Recognition of PqqD by a nanobody

The surface covered by the binder was a set of short strands and their adjoining loops on coenzyme PQQ synthesis protein D (PqqD) from Cyanophyceae. It offered a backbone edge for hydrogen bonding beside a largely nonpolar face. All structures and binding effects described here were inferred by computation, not observed in experiments.

Target sequence: MTSSLKLQIPDHIVYQDIDGELVLLDLNQGVYYGLKDVGKRCWELIAENHDRAGIIEAVAQEYDVSPELLISDLDALFADFTSKGLVTIAE

Starting binder, a 117-residue nanobody: EVQLVESGGGLVQPGGSLRLSCAASGGTGSIKHMGWFRQAPGKEREFVAAIYVSSGGTAYADSVKGRFTISADNSKNTAYLQMNSLKPEDTAVYYCAKLGQTPYGDWGQGTLVTVSS

Predicted structure:
């Protein structure tokens, strides 16, 4: 049983919903990213302080996806967010 | 509660320049992040530029890098967008916004920029 991972958004990351796309801005690095669909939903749940288990459960209930593919895809997404400095690991 | 007023839009020829201003008033606390977005006819609104007012940190959309410069005057709660080397594809309504850690920012009413010969 893996412990439940929790991610935090650093203070220098800001974001804005633009006609259904969430634009993330890292003004320390001068870069931006766009999120839609499941990626956007995951970001919103991270911002609402849900942990990994809670995010997977919420997305599984809201989207028609196989649980195995969902877990793999979401873990890849969390790793991508972390590697880009968009989130940090809390606990 | 925060009121944002854009100005400086207009008609300009390709290759020309315009400077947009966004003055913020009202609300509580200082404004930390301001940004510019635009919406061309028939297209979705897109990110243009943003600034972290206290540090001067900035980000730009790839389509405007090297041509547009965002700046801020902290004493006036105002952000500026200097637009140089304007192209017809820059034609849009330009909106300023107060940014934060919520998807719901405060928006201005927009100022129209038309780049046409």
């Amino acid at each position: 049983m893996t412990s439940s991972l929790k991610l935090q958004i650093p203070d220098h990351i800001v974001y804005q919903d633009i006609d259904g796309e969430l634009v993330l801005l890292d003004l320390n690095q001068g870069v931006y990213y766009g999120l839609k669909d499941v990626g956007k939903r995951c970001w919103e749940l991270i911002a609402e302080n849900h942990d990994r288990a809670g995010i997977i459960e919420a997305v599984a209930q809201e989207y028609d996806v196989s649980p195995e593919l969902l877990i793999s895809d979401l873990d890849a997404l969390f790793a991508d967010f972390t590697s880009k400095g968009l989130v940090t690991i809390a606990e | 509660e925060v009121q944002l007023v854009e100005s400086g839009g207009g008609l300009v020829q390709p290759g020309g320049s315009l400077r947009l201003s966004c003055a913020a008033s009202g609300g509580t606390g200082s404004i930390k992040h301001m940004g510019w977005f635009r919406q061309a006819p028939g297209k979705e609104r897109e990110f243009v530029a943003a600034i972290y007012v206290s540090s001067g940190g900035t980000a730009y959309a790839d389509s405007v890098k090297g041509r547009f410069t965002i700046s801020a005057d902290n004493s006036k709660n105002t952000a500026y967008l200097q637009m140089n080397s304007l192209k017809p594809e820059d034609t849009a309504v330009y909106y300023c916004a107060k940014l934060g850690q919520t998807p719901y920012g405060d928006w201005g009413q927009g100022t129209l920029v038309t780049v046409s010969s």

Numbering is sequential along each chain and follows no antibody scheme. At the outset, the binder's CDR3 loop ran along target Tyr15, Gln16 and Asp17, while CDR1 and CDR2 met target Val14, Leu27 and Gly30. Framework residues Phe37, Phe47 and Trp107 covered target Gln16, Ile18, Val23, Leu25 and Tyr32 between them. Every substitution was made in the binder and judged against the baseline, the best design up to that step.

Step 1. The Ile51Arg/Gly100Ile/Tyr104Arg variant was predicted to engage the target far less strongly than the baseline did. In CDR3, Gly100 had formed a main-chain hydrogen bond with target Tyr15; Ile51 and Tyr104 had only grazed target Leu27 and Gln16, respectively. The variant could not be placed reliably. A branched side chain may have crowded the backbone pairing, although the arginines could also have been responsible.

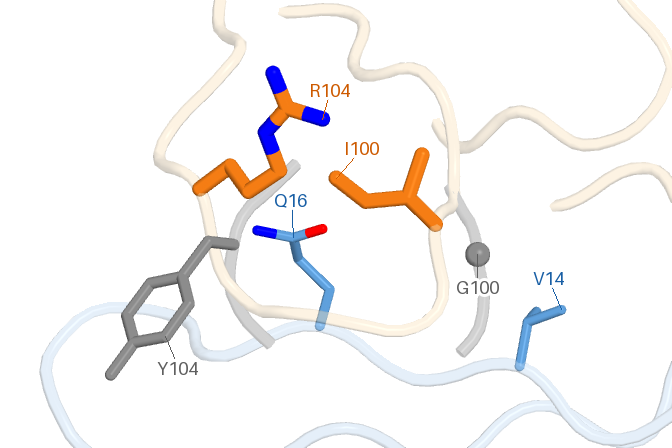
Gly100Ile/Tyr104Arg overlaid on the earlier pose near target Val14 and Gln16, with old side chains gray, new ones orange and target residues blue. Each close-up shows one of several predicted models, with close polar atoms joined by dashes; a bond that most other predictions lack is treated as absent in the text.

Step 2. Following Ala50Gln/Lys98Asp, the binder was expected to bind much less tightly. Ala50 of CDR2 had rested against target Leu27, and Lys98 of CDR3 had lain at the fringe of target Gln16. No dependable complex emerged. Glutamine plausibly suited the nonpolar contact less well than a methyl group, but its effect was inseparable from the charge reversal.

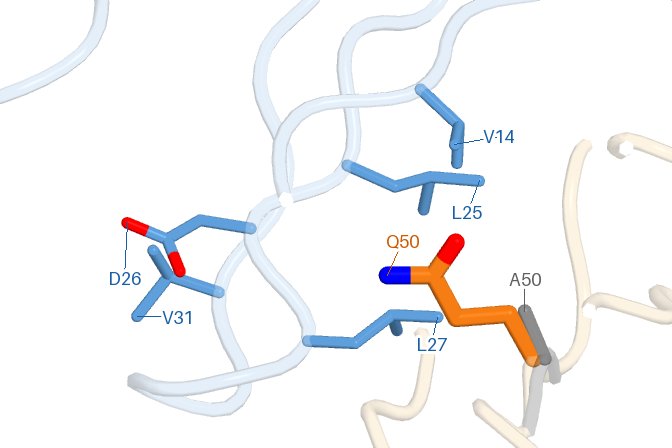
Ala50Gln overlaid on the earlier pose beside target Val14, Leu25 and Leu27.

Step 3. The Ala50Thr/Tyr52Phe/Ala59Leu substitutions severely compromised predicted affinity. All lay in CDR2, where Ala50 and Tyr52 had contacted target Leu27 and Ala59 had sat against target Gly30. The variant's position remained uncertain. Because glycine lets a partner approach the backbone closely, there may have been little room for leucine at position 59.

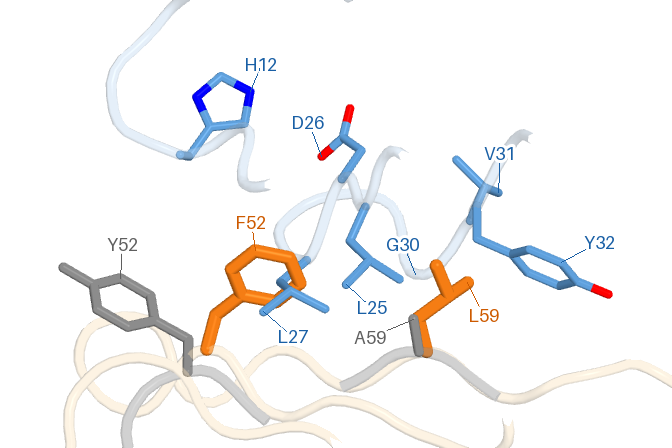
Ala59Leu/Tyr52Phe overlaid on the earlier pose near target Leu27, Gly30 and Val31.

Step 4. With Ala59Thr/Gly100Pro/Gly105Pro, the binder was modelled to hold the target far less firmly, and no trustworthy arrangement was found. Ala59 had abutted target Gly30, while the backbones of Gly100 and Gly105 had hydrogen-bonded to target Tyr15 and Gln16. Proline lacks an amide hydrogen and restricts backbone geometry, so either proline could have disrupted the path of CDR3.

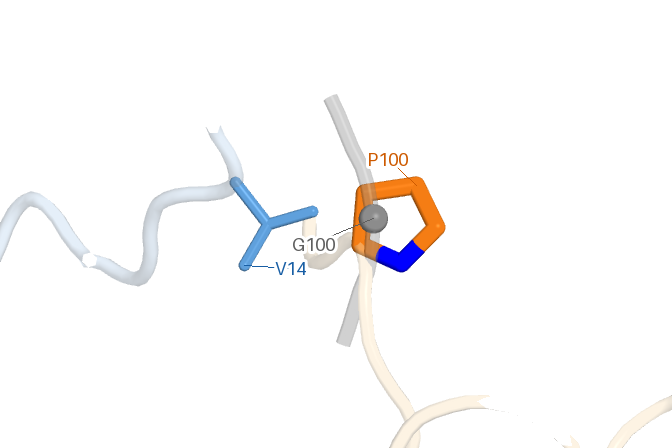
Gly100Pro overlaid on the earlier pose next to target Val14.

Step 5. Applied to the baseline, Ile51Tyr/Leu99Phe/Thr102Ile strongly disfavored predicted binding. Leu99 of CDR3 had lain against target Val14, whereas Ile51 had merely brushed target Leu27, and Thr102 target Tyr15 and Gln16. The new contacts could not be established. Phenylalanine preserved nonpolar character, so its shape, or one of the accompanying changes, may have been the obstacle.

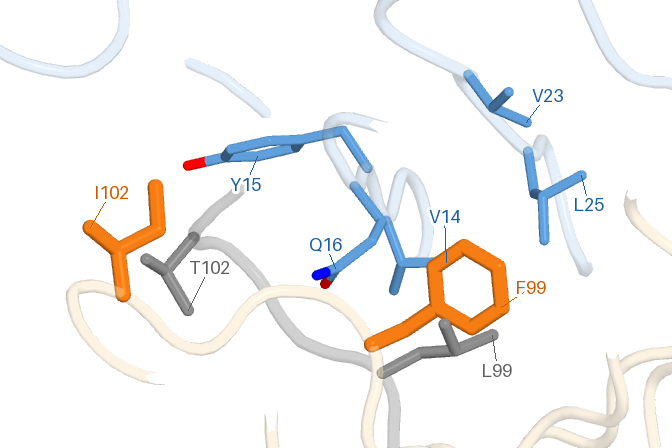
Leu99Phe/Thr102Ile with target Val14, Tyr15, Gln16 and Leu25.

Step 6. The His33Tyr/Thr102Lys variant was predicted to engage the target more strongly than the baseline did. In CDR1, Tyr33 met target Val14 and Leu27 as histidine had, perhaps covering them better with its larger ring. Lys102, like threonine, stayed peripheral. Elsewhere, binder Ala50 reached target Leu25 and binder Tyr104 gained packing and a hydrogen bond with target Asp17, while Leu99 left target Val14 and Pro103 left target Tyr15. Both substitutions were carried forward.

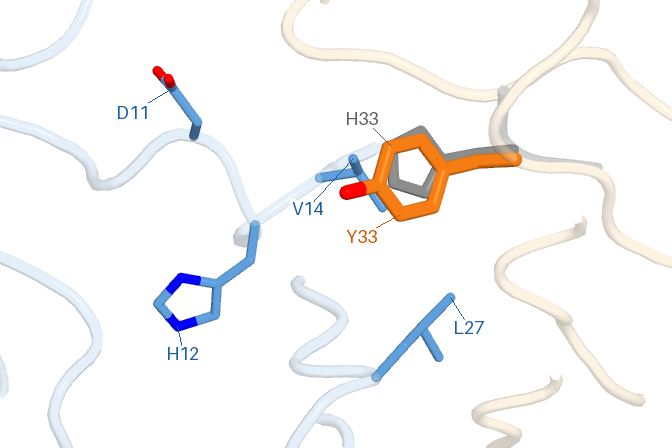
His33Tyr with target Asp11, His12, Val14 and Leu27.

Step 7. Following Tyr52Asp/Pro103Leu/Tyr104Asn, the binder was expected to bind more tightly. Leu103 kept proline's main-chain bond with target Asp17, added a backbone hydrogen bond to target Gln16, and extended its side chain to target Tyr15 and the helix residue Glu44. Asp52 still contacted target Leu27, but Asn104 gave up tyrosine's hold on target Asp17. The leucine's reach offered a possible explanation, though it was not tested alone. This variant became the baseline.

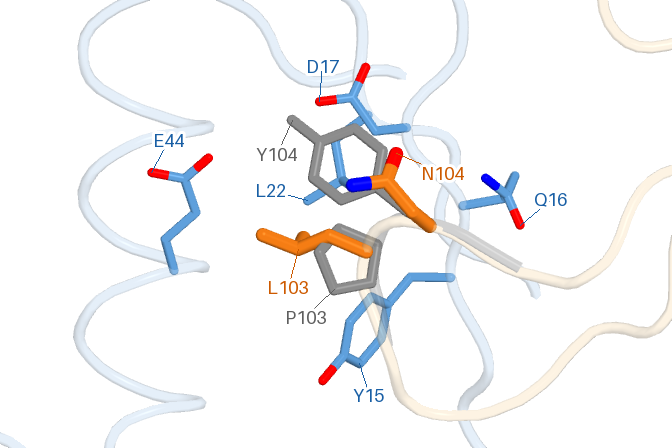
Pro103Leu/Tyr104Asn with target Tyr15, Gln16, Asp17 and Glu44.

Step 8. The Lys98Leu/Leu99Gly substitutions greatly reduced predicted affinity. Neither residue at position 98 made a lasting contact, but glycine removed the packing of Leu99 on target Gln16. Binder Ala50 lost target Leu25 and Leu27, and the main-chain bond to target Tyr15 shifted from Gly100 to Gln101. New contacts from Tyr33 to target Asp11 and from Lys102 to target Tyr15 did not compensate. The leucine at 99 may have helped to seat the loop.

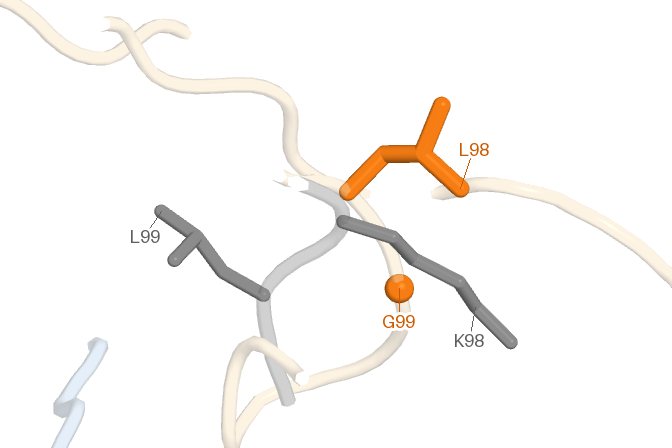
Leu99Gly/Lys98Leu, with the old binder overlaid on the new pose and no target residue near enough to draw.

Step 9. With Ala50Ser/Thr58Gln/Gly100Lys, the binder was modelled to hold the target much less firmly and had no well-defined placement. Ala50 had contacted target Leu25 and Leu27, Thr58 had skirted target Leu27 and Gly30, and Gly100 had paired with target Tyr15. A hydroxyl against the leucines, or a long charged chain near target Val14, could have been costly.

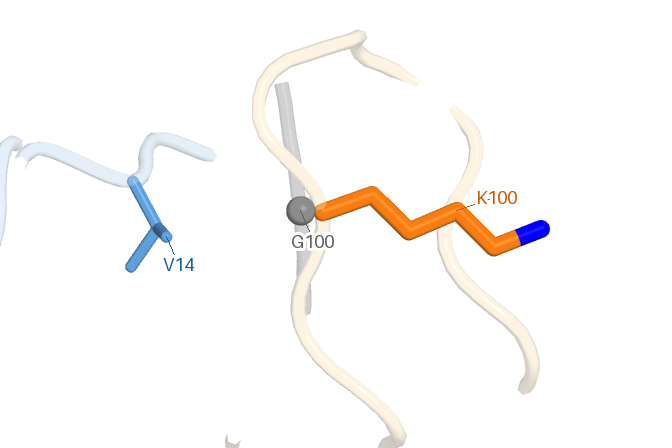
Gly100Lys beside target Val14.

Step 10. Applied to the baseline, Ala59Thr/Leu99Gln sharply disfavored predicted binding, leaving the complex unresolved. Threonine added branching where alanine had met target Gly30, and glutamine put an amide where leucine had lain on target Gln16. Both positions had featured in earlier losses, and either could have accounted for this one.

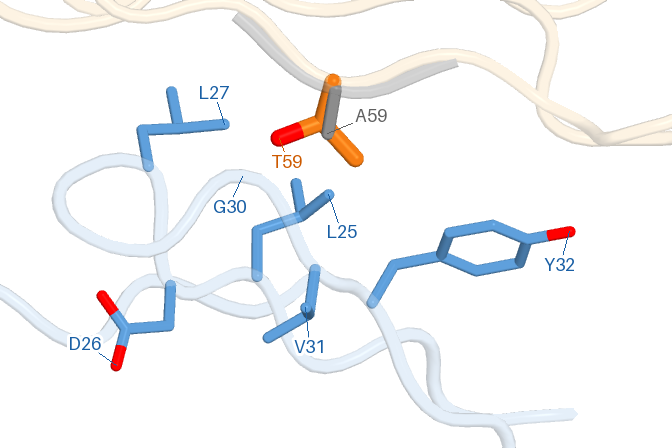
Ala59Thr overlaid on the earlier pose near target Gly30, Val31 and Tyr32.

Step 11. The Gln101Val/Leu103His/Gly105Ser variant was predicted to engage the target far less strongly than the baseline did. Gln101 had hydrogen-bonded to the backbone of target Pro10 and Ile13, which a valine side chain cannot do, and had also bonded to and packed against target Tyr15. Those interactions vanished, as did the bonds from positions 103 and 105 to target Gln16 and from 103 to target Asp17. Binder Ala50 and Asp52 also left target Leu27. A new salt bridge between binder Arg45 and target Asp19 apparently could not offset the loosening of CDR3.

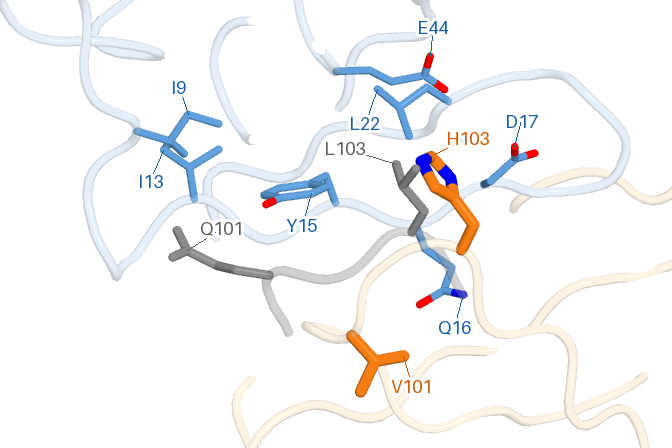
Leu103His/Gln101Val with target Ile13, Tyr15, Gln16, Asp17 and Glu44.

Step 12. Following Thr58Ala/Leu103Pro, the binder was expected to bind about as tightly as the baseline, which was retained. Position 58 remained marginal to target Leu27 and Gly30. Proline lost leucine's packing on target Tyr15 and Glu44 but preserved the backbone bonds to target Gln16 and Asp17. This suggested that the main chain mattered most at position 103, and weakened the case for leucine as the cause of the gain in step 7.

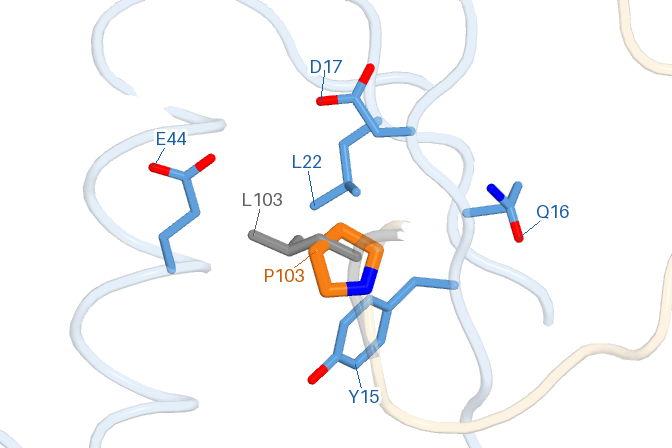
Leu103Pro with target Tyr15, Gln16, Asp17 and Glu44.

Step 13. The Lys32Arg/Thr58Ser/Gly100Ser substitutions boosted predicted affinity. Ser100 maintained the main-chain bond with target Tyr15, suggesting that a small side chain fitted where isoleucine, proline and lysine may not have. Arg32 in CDR1 made no persistent contact, and Ser58 remained peripheral. Binder Ala59 gained target Val31 and Leu103 gained target Leu22, but the contacts did not reveal which substitution helped. All three were carried forward.

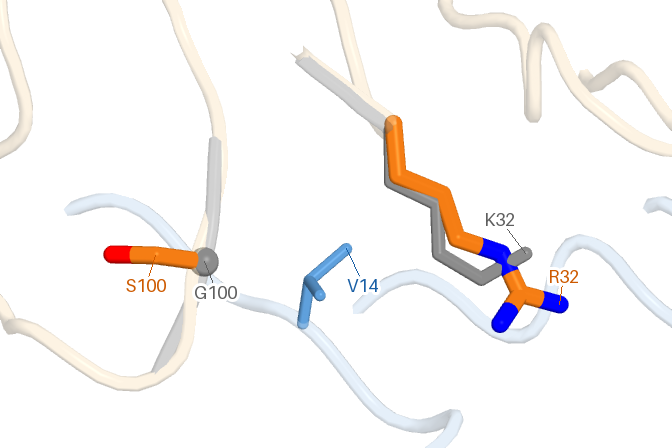
Gly100Ser/Lys32Arg, with target Val14 drawn.

Step 14. With Tyr33His/Ser100Gly/Leu103Pro, the binder was modelled to hold the target less firmly. His33 kept target Val14 but lost Leu27, and Pro103 relinquished packing on target Tyr15, Leu22 and Glu44. The backbone bonds at 100 and 103 survived. Since proline had been tolerated in step 12, the reversions at 33 and 100 seemed the likelier causes.

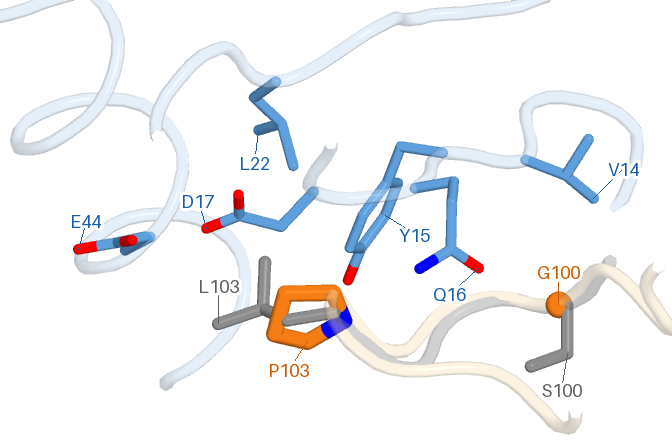
Leu103Pro/Ser100Gly with target Val14, Tyr15, Leu22 and Glu44.

Step 15. Applied to the baseline, Gly57Ser/Leu99Arg heavily disfavored predicted binding, and no convincing complex was obtained. Gly57 of CDR2 had scarcely reached target Leu27, whereas Leu99 by then lay against both target Val14 and Gln16. Arginine probably fitted that site poorly, though the loss of glycine's flexibility could have contributed.

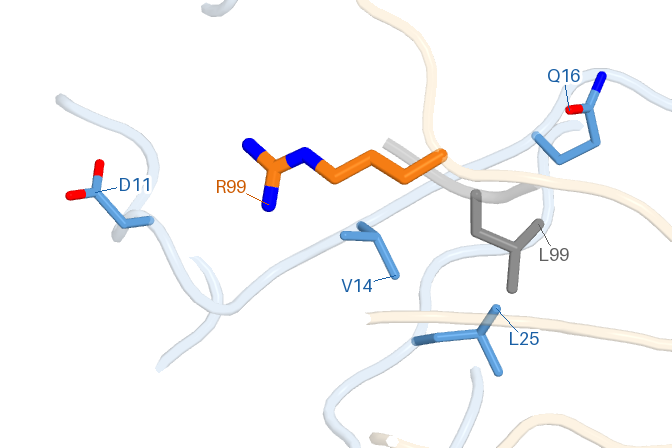
Leu99Arg overlaid on the earlier pose near target Val14, Gln16 and Leu25.

Step 16. The Tyr33Thr/Ile51Val/Asn104Ser variant was predicted to engage the target less strongly than the baseline did. Thr33 touched target Val14 but no longer Leu27, and Val51 stayed marginal. Ser104 gained a backbone bond to target Gln16, while Leu103 exchanged its hydrogen bonds to target Gln16 and Asp17 for packing alone. Binder Phe37 also lost target Gln16. Both the smaller residue at 33 and the rearranged CDR3 plausibly contributed.

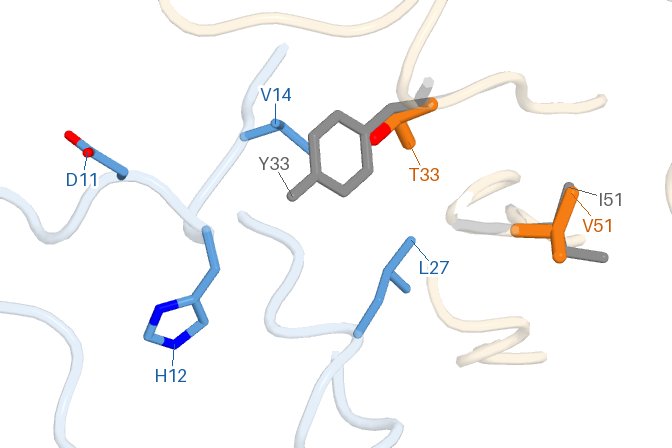
Tyr33Thr/Ile51Val with target Asp11, His12, Val14 and Leu27.

The best design was that of step 13, carrying Lys32Arg/His33Tyr/Tyr52Asp/Thr58Ser/Gly100Ser/Thr102Lys/Pro103Leu/Tyr104Asn. Its interface was modelled with confidence, and its predicted binding far exceeded that of the starting binder.

Final binder sequence: EVQLVESGGGLVQPGGSLRLSCAASGGTGSIRYMGWFRQAPGKEREFVAAIDVSSGGSAYADSVKGRFTISADNSKNTAYLQMNSLKPEDTAVYYCAKLSQKLNGDWGQGTLVTVSS

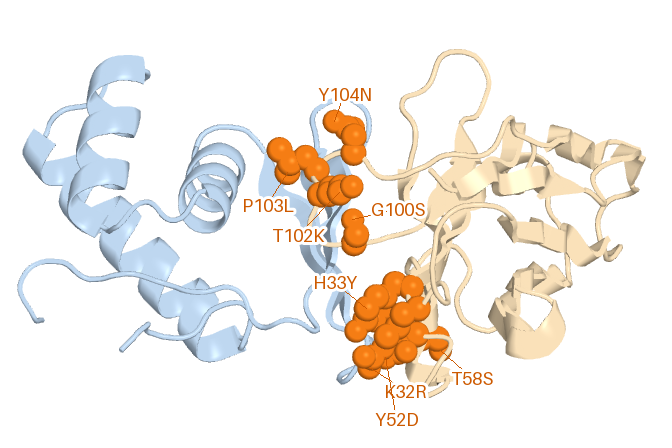
The final complex, with the target pale blue, the binder pale orange and side chains that differ from the start as orange spheres.

The predictions favored a binder whose CDR3 followed target Tyr15 to Asp17 through backbone hydrogen bonds from positions 100, 103 and 105. This went with serine or glycine at 100, leucine or proline at 103, glycine at 105, and glutamine at 101 to reach the backbone of target Pro10 and Ile13. On the nonpolar face, they favored Tyr33 spanning target Val14 and Leu27, Leu99 against target Val14 and Gln16, and compact alanines at 50 and 59 against target Leu25, Leu27, Gly30 and Val31. Framework Phe37, Arg45, Phe47 and Trp107 completed the interface but were never varied. Positions 52, 58, 102 and 104 accepted change.

The predictions argued against replacing Ala50, Ala59 or Leu99, placing a bulky residue or proline at 100, shrinking Tyr33, or disturbing the hydrogen bonds of CDR3. Because every substitution was made alongside others, these preferences rested on recurring patterns and contacts, not on isolated effects.